# Side-chain swaps in a minibinder against a dinitrogenase iron-molybdenum cofactor biosynthesis domain-containing protein

Target sequence: MKFRIAMASSNGAEVDLHFGHANEFQIYEIDGEAHHFVESRYTRPCCQHQSHSASRFDKVIELLSDCEAIFVSQIGGGAADYLISKGIRVFEAPYRIDEVLQITLEQGLLDTRERP

Starting binder: QLKKISKEEAMKKFEEFIKKAIEEGKLEEELEIIEEEEDESEESERALNEIKREFPKIMKEELGIIVMFEHENKDYRREMRRIIKEALKKKRQ

Structure prediction before any mutation:
Amino acid sequence: MKFRIAMASSNGAEVDLHFGHANEFQIYEIDGEAHHFVESRYTRPCCQHQSHSASRFDKVIELLSDCEAIFVSQIGGGAADYLISKGIRVFEAPYRIDEVLQITLEQGLLDTRERP
Amino acid sequence: QLKKISKEEAMKKFEEFIKKAIEEGKLEEELEIIEEEEDESEESERALNEIKREFPKIMKEELGIIVMFEHENKDYRREMRRIIKEALKKKRQ
């Protein structure tokens, strides 16, 4: 079964963005043990002048609505809890994207079915 | 070469990391905050996050081990706090 994940990355090589400052996500599609890059998605950072965090998080959730998991360098507990409450898995993985993909697929960390 | 370890093995490595940091006088401010502040305080959360930032770096740089944290629940954070407090208690004797 195919599914998608998002990597918070400014350079396409590393998971280097804190969730609150993330303006760019690299989308990967997973198909069994195979994967491929899909596209880059862009947004405004959620932590600018307003701290109405739920509405900012909702925009990121909408942007990444087809993704089952998000990988970031860091995320605050409140933001993580909110994303999890919306059914998104959240990982802190401040490493190269290829390293994160390799470990994630080898361990089957995202082997989840969506059918109830 | 990248290697995976179990969560239990990772916590043992974390304990070794903390003991070494205490002996070397590293992370003193963060460790003191963890010991003195309430676990749920903003100060305690910030201190633990700083320690969590350093531990994965050391694991990868010295051992080639990738440590990823999933925000599924907070059990690993409780274990880390327990390890830190136990190590500090033993240092004081």

The target comes from Eubacteriales, and the binder has 93 residues. The site spans the target's strand V90 to E92, the flanking loops, and helical residues including D81, I84, E99 and I103. Every structure and outcome here is computed, not measured in a lab.

Each trial makes binder swaps in the parent sequence, the best design so far. The starting binder has no reliably predicted pose.

## Trial 1: E72A

With E72A in place, the binder is predicted to bind the target about as before. Neither version docks convincingly, so removing this loop's acidic side chain reveals little. The parent sequence stays.

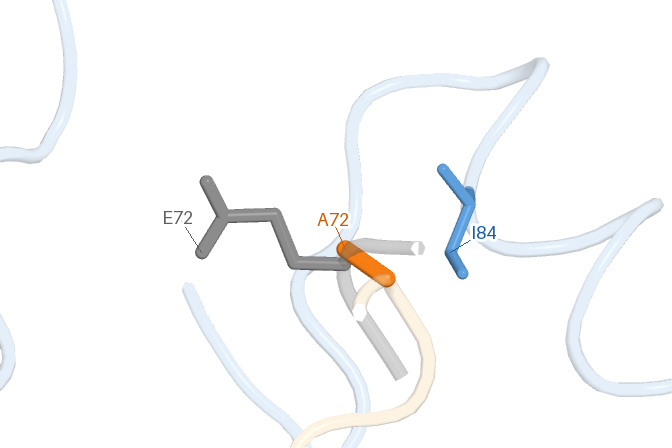
E72A beside target I84, with the old side chain gray, the new one orange and target residues blue. Dashes in these pictures mark polar contacts in a single prediction; only those that persist from model to model count as bonds in the text.

## Trial 2: E70D

Incorporating E70D is predicted to leave affinity about the same. The shorter loop acid forms a salt bridge with target R89 and rests on target F91. The parent has no dependable pose for comparison, and the swap is not kept.

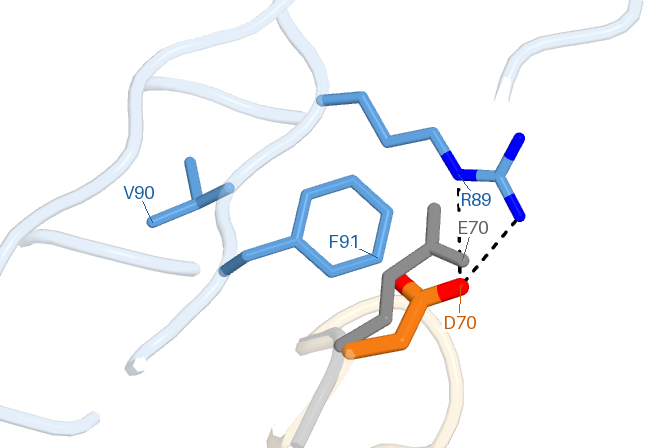
E70D with target R89, V90 and F91.

## Trial 3: K74Y

For K74Y, we'd expect binding on par with the parent's. Replacing a positive charge with an aromatic ring in the binder's fourth helix leaves the docking uncertain, and K74 stays.

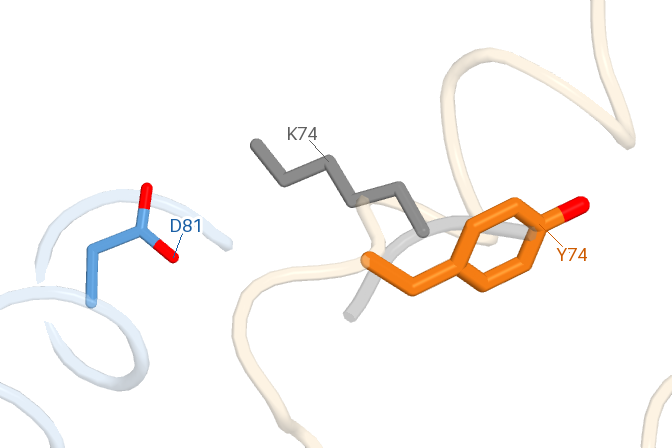
K74Y with target D81.

## Trial 4: R53H

With R53H, predicted binding is essentially untouched. The pose is unresolved with either arginine or histidine at this spot in the binder's third helix, so no contact can be interpreted. The swap is dropped.

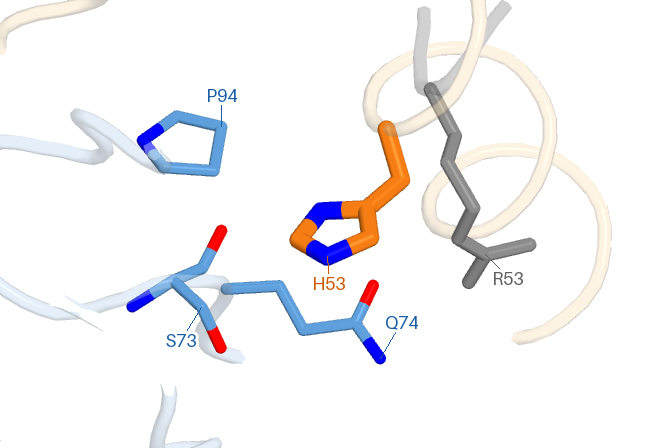
R53H with target S73, Q74 and P94.

## Trial 5: H71S

For H71S, predicted binding is higher. A credible pose appears, with the backbone of loop residue S71 hydrogen-bonded to that of target V90. Since this bond uses no side-chain atoms, serine may help by being small enough to let the chains approach. H71S enters the parent sequence.

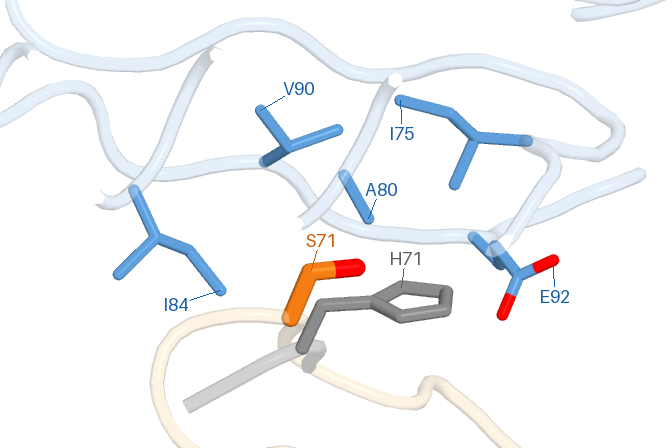
H71S with target I75, A80, I84, V90 and E92.

## Trial 6: K60R

Binding-wise, K60R is predicted to be impaired. In the binder's third helix, K60 lies against target Y95 and makes a salt bridge with target E99. Arginine keeps the charge, yet the pose becomes uncertain, suggesting that lysine's slimmer shape also matters. K60 stays.

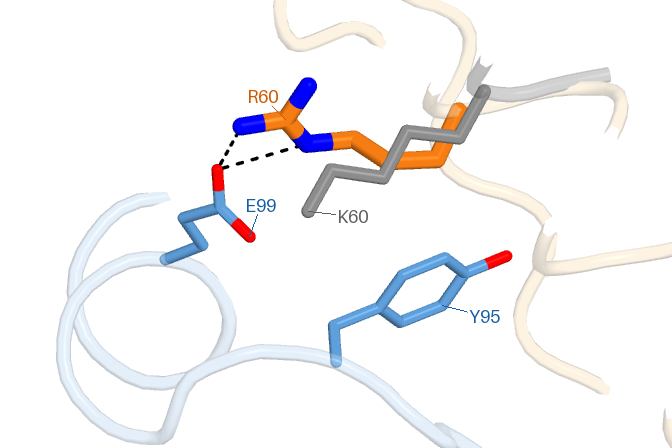
K60R with target Y95 and E99.

## Trial 7: K60L and E70V

With K60L and E70V, the binder is predicted to bind worse, and the pair is discarded. Nonpolar side chains cannot replace the salt bridges from K60 to target E99 and from E70 to target R89. No trustworthy pose remains, though either swap could be responsible.

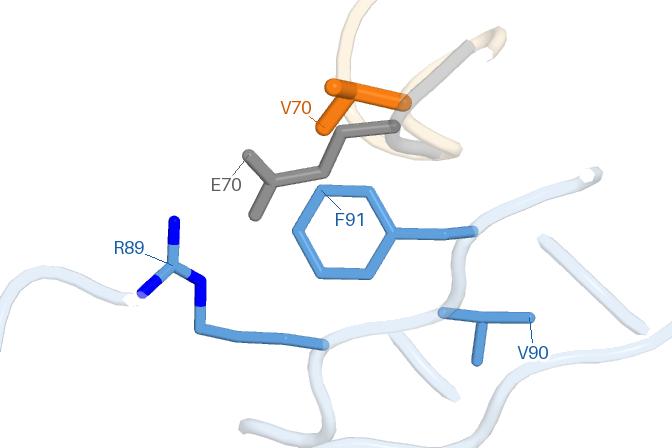
E70V with target R89, V90 and F91.

## Trial 8: L2K, K4L and M68R

Incorporating L2K, K4L and M68R is predicted to reduce affinity sharply. In the parent's loops, L2 touches target E99, K4 lies on target I103 and L109, and M68 meets target A93 and I103. The variant has no settled pose and is dropped. Charge at 68 may suit those nonpolar neighbors poorly, but its effect is not isolated.

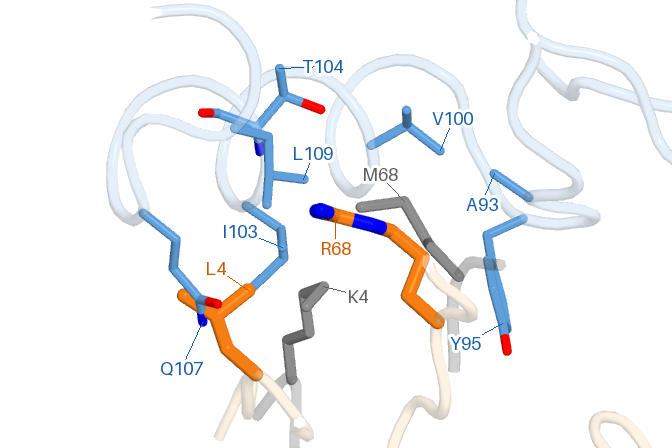
M68R and K4L, laid onto the earlier design's pose, with target A93, I103, Q107 and L109.

## Trial 9: E72P

For E72P, we'd expect much stronger binding than the parent's. E72 only grazes target I84 and R89, whereas proline sits against target I75 and E92. Binder N73 gains a hydrogen bond to target D81 and binder K74 reaches target G77, while binder Y76 loses its hydrogen bond to target E92.

Proline's ring restricts the backbone and may hold the loop in a fitting shape. Alanine made no difference here, though it was tried before H71S. E72P is carried forward.

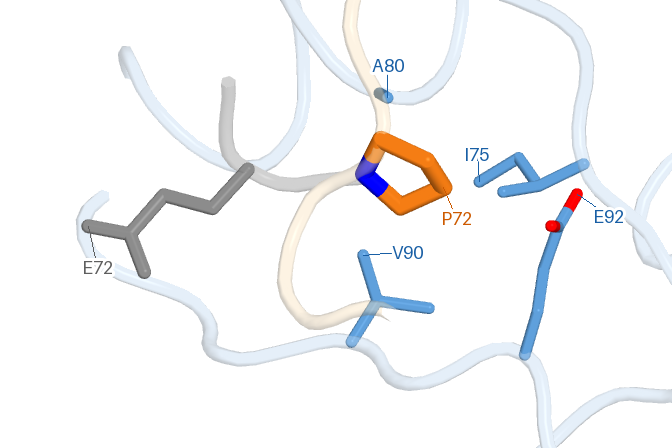
E72P, with the old binder laid onto the new pose, near target I75, A80, V90 and E92.

## Trial 10: E70Q and P72Y

With E70Q and P72Y, modelled binding is severely compromised. Glutamine lacks the charge that pairs with target R89, and tyrosine puts a bulky, less constrained residue where proline meets target I75 and E92. Either could explain why the pose is no longer reliable. Neither is kept.

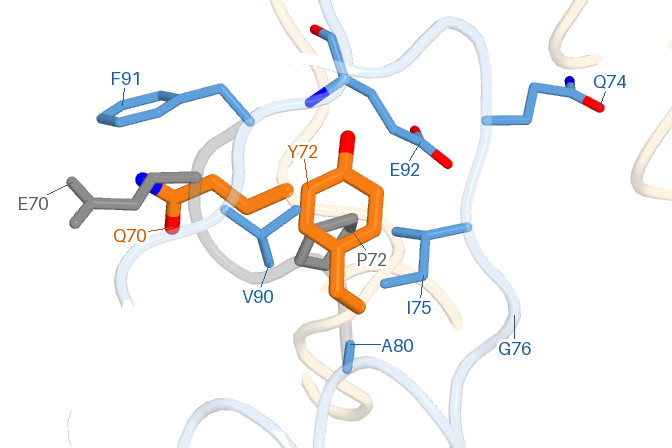
P72Y and E70Q, laid onto the earlier design's pose, with target I75, V90, F91 and E92.

## Trial 11: P56R

For P56R, predicted binding is steady. P56, in the binder's third helix, rests on target P94. Arginine keeps that contact, reaches target Y95 and forms a salt bridge with target E92, but binder N49 loses a backbone hydrogen bond to target Q74. The gains and loss may cancel, and P56 stays.

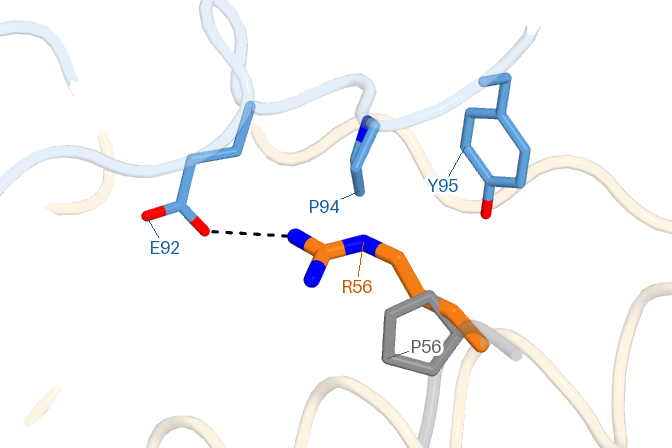
P56R with target E92, P94 and Y95.

## Trial 12: L2I, P56S and M68Q

Binding-wise, the L2I, P56S and M68Q variant is predicted to be greatly impaired and is set aside. The docking becomes doubtful. Polar side chains may poorly replace P56 against target P94 and M68 against target A93 and I103, although reshaping L2 beside target E99 could also contribute.

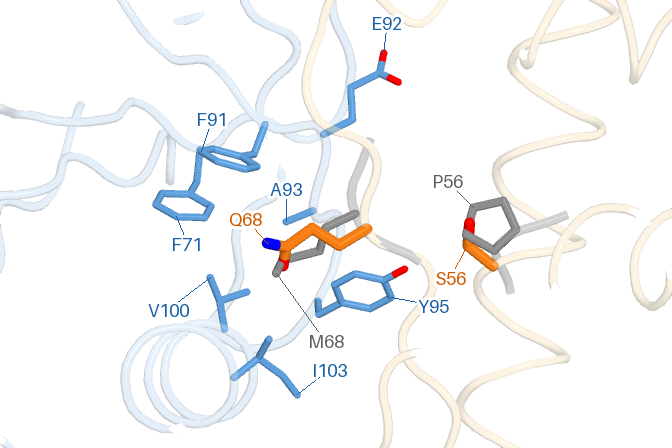
M68Q and P56S with target F91, A93, Y95, V100 and I103.

## Trial 13: K7E and K74R

With K7E and K74R, the binder is predicted to bind better. Position 7, in its first helix, has no consistent target contact either way. R74 keeps lysine's contact with target G77 and adds a salt bridge to target D81. Binder I66 also gains contact with target I103, and binder M68 with target V100. The bridge is a reasonable explanation, but neither swap is tested alone. Both join the parent sequence.

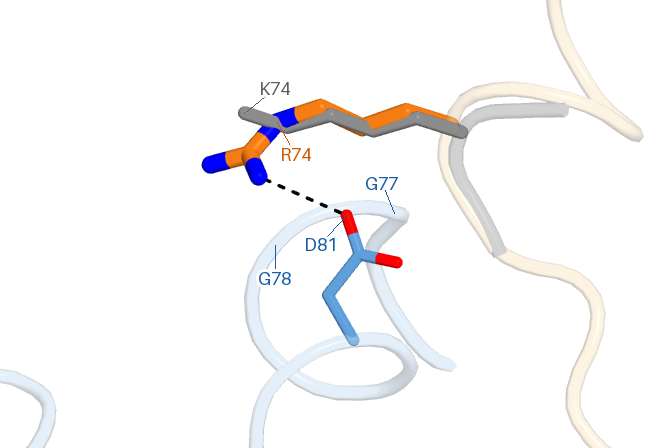
K74R with target G77, G78 and D81.

## Trial 14: V67I

Incorporating V67I is not expected to alter affinity appreciably. Both versions of this loop residue make a backbone hydrogen bond to target Y95, which an extra side-chain carbon need not disturb. The parent sequence stays.

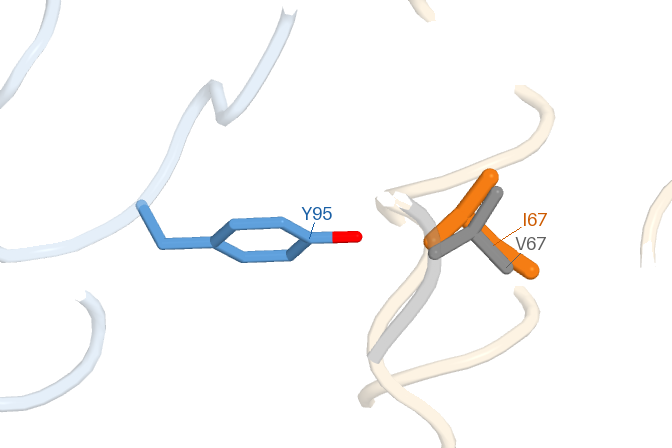
V67I with target Y95.

## Trial 15: N73R

For N73R, we'd expect weaker binding than the parent's. Loop residue N73 hydrogen-bonds to target D81 and lies against target I84. Arginine loses both contacts and sits near the positive target R89, where repulsion probably adds to the cost. N73 stays.

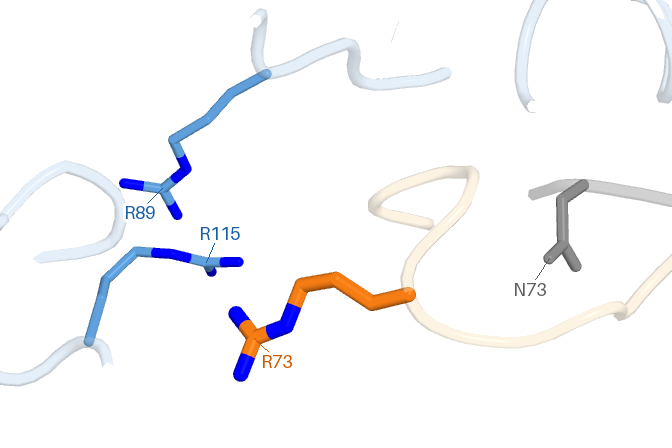
N73R, with the old binder laid onto the new pose, near target R89 and R115.

## Trial 16: P72R, N73D and R77V

With P72R, N73D and R77V, binding is expected to suffer badly. R72 gives up proline's packing and approaches the like charge of target R89. D73 loses asparagine's contacts, perhaps repelled by target D81. In the binder's fourth helix, V77 loses arginine's faint contact with target I75 to G77.

Other contacts shift both ways: binder R74 moves from target G77 to A80, for example, and binder Y76 regains its bond to target E92. No single swap can be blamed, and all are dropped.

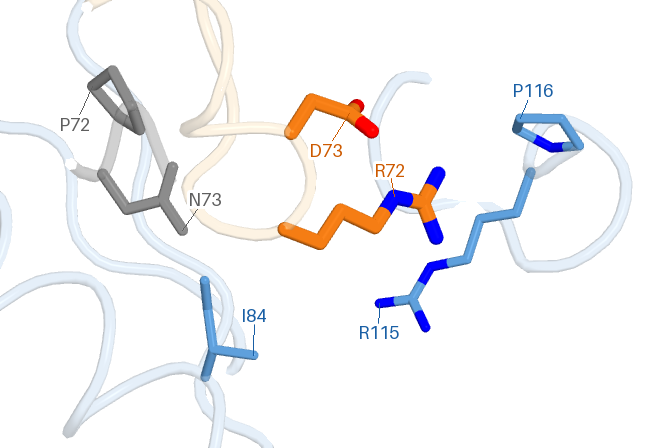
P72R and N73D, with the old binder laid onto the new pose, near target I84, R115 and P116.

## Trial 17: K4R

For K4R, computed binding is higher. Arginine preserves lysine's packing on target I103 and L109 and adds a backbone hydrogen bond to target Q107. The longer side chain may seat this loop more securely. K4R is carried forward.

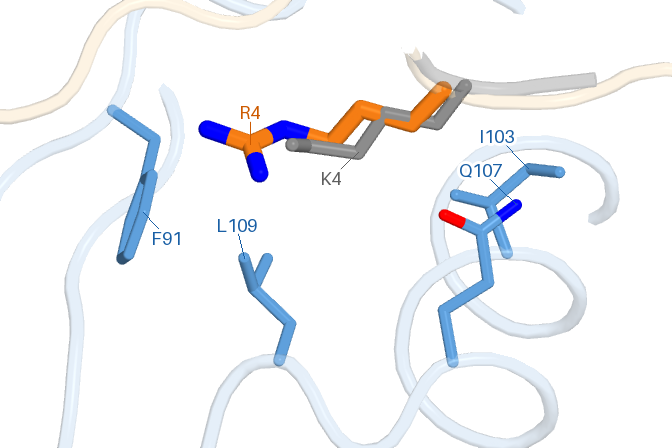
K4R with target F91, I103, Q107 and L109.

## Trial 18: I66A, V67I and M68I

Binding-wise, the I66A, V67I and M68I variant is predicted to be improved. A66 keeps contact with target Y95 but releases target I103, and I67 retains the backbone bond to target Y95. I68 holds target A93 and I103 while trading target V100 for F91 and L109. Binder L2 also reaches target Y95.

V67I alone was neutral earlier, so the gain may come from a smaller residue at 66 and a branched one at 68 fitting this nonpolar patch together. All three are kept.

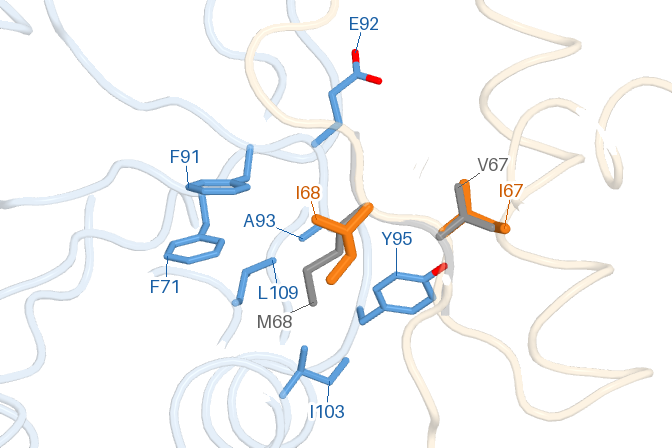
M68I and V67I with target F91, A93, Y95, I103 and L109.

## Trial 19: L2I and E70Y

With L2I and E70Y, the binder is predicted to bind far worse. I2 still touches target Y95 and E99 but lacks leucine's backbone hydrogen bond to target Q107. Y70 lies against target R89 and F91 without glutamate's salt bridge. Binder P72 also loses contact with target I75 and E92, and binder N73 with target A80, suggesting that the loop shifts. The swaps' effects cannot be separated, and neither is kept.

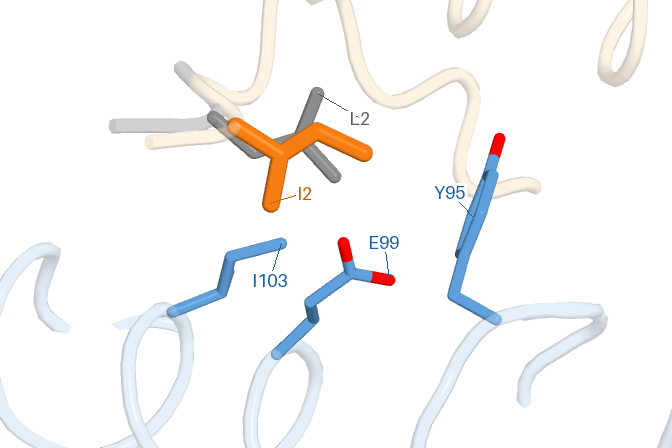
L2I with target Y95, E99 and I103.

## The resulting design

The best design, from trial 18, carries K4R, K7E, I66A, V67I, M68I, H71S, E72P and K74R. It has a confidently modelled interface and is predicted to bind far better than the start.

Final binder: QLKRISEEEAMKKFEEFIKKAIEEGKLEEELEIIEEEEDESEESERALNEIKREFPKIMKEELGIAIIFESPNRDYRREMRRIIKEALKKKRQ

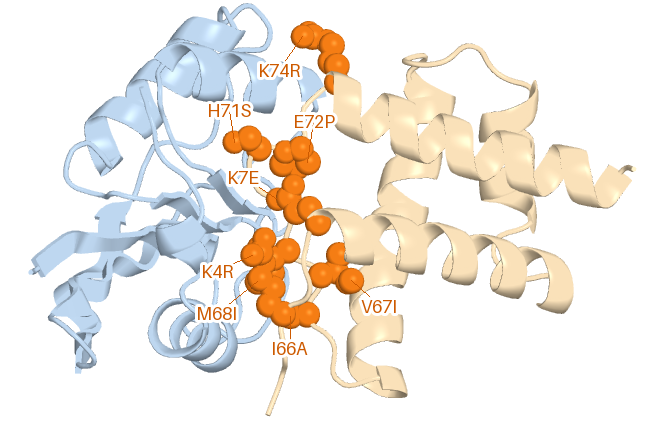
The final complex, with the target pale blue, the binder pale orange and side chains that differ from the start as orange spheres.

## What this target wants

The predictions favor a binder loop running along the target's strand, with backbone hydrogen bonds from binder I67, F69 and S71 to target Y95, E92 and V90. They favor small serine at 71, rigid proline at 72 and neutral, polar asparagine at 73. Binder I68 covers the nonpolar patch of target F91, A93, I103 and L109, with small A66 alongside, while binder L2 and R4 bond to target Q107.

Complementary charges surround this loop: binder E70 with target R89, binder R74 with target D81, binder K52 with target E92, and binder K60 with target E99.

The predictions disfavor arginine at binder position 60 and positive charge near target R89. On the less certain evidence of combined swaps, they also disfavor losing the acid at binder position 70, replacing binder L2 or P72, and putting polar or charged side chains at binder position 68.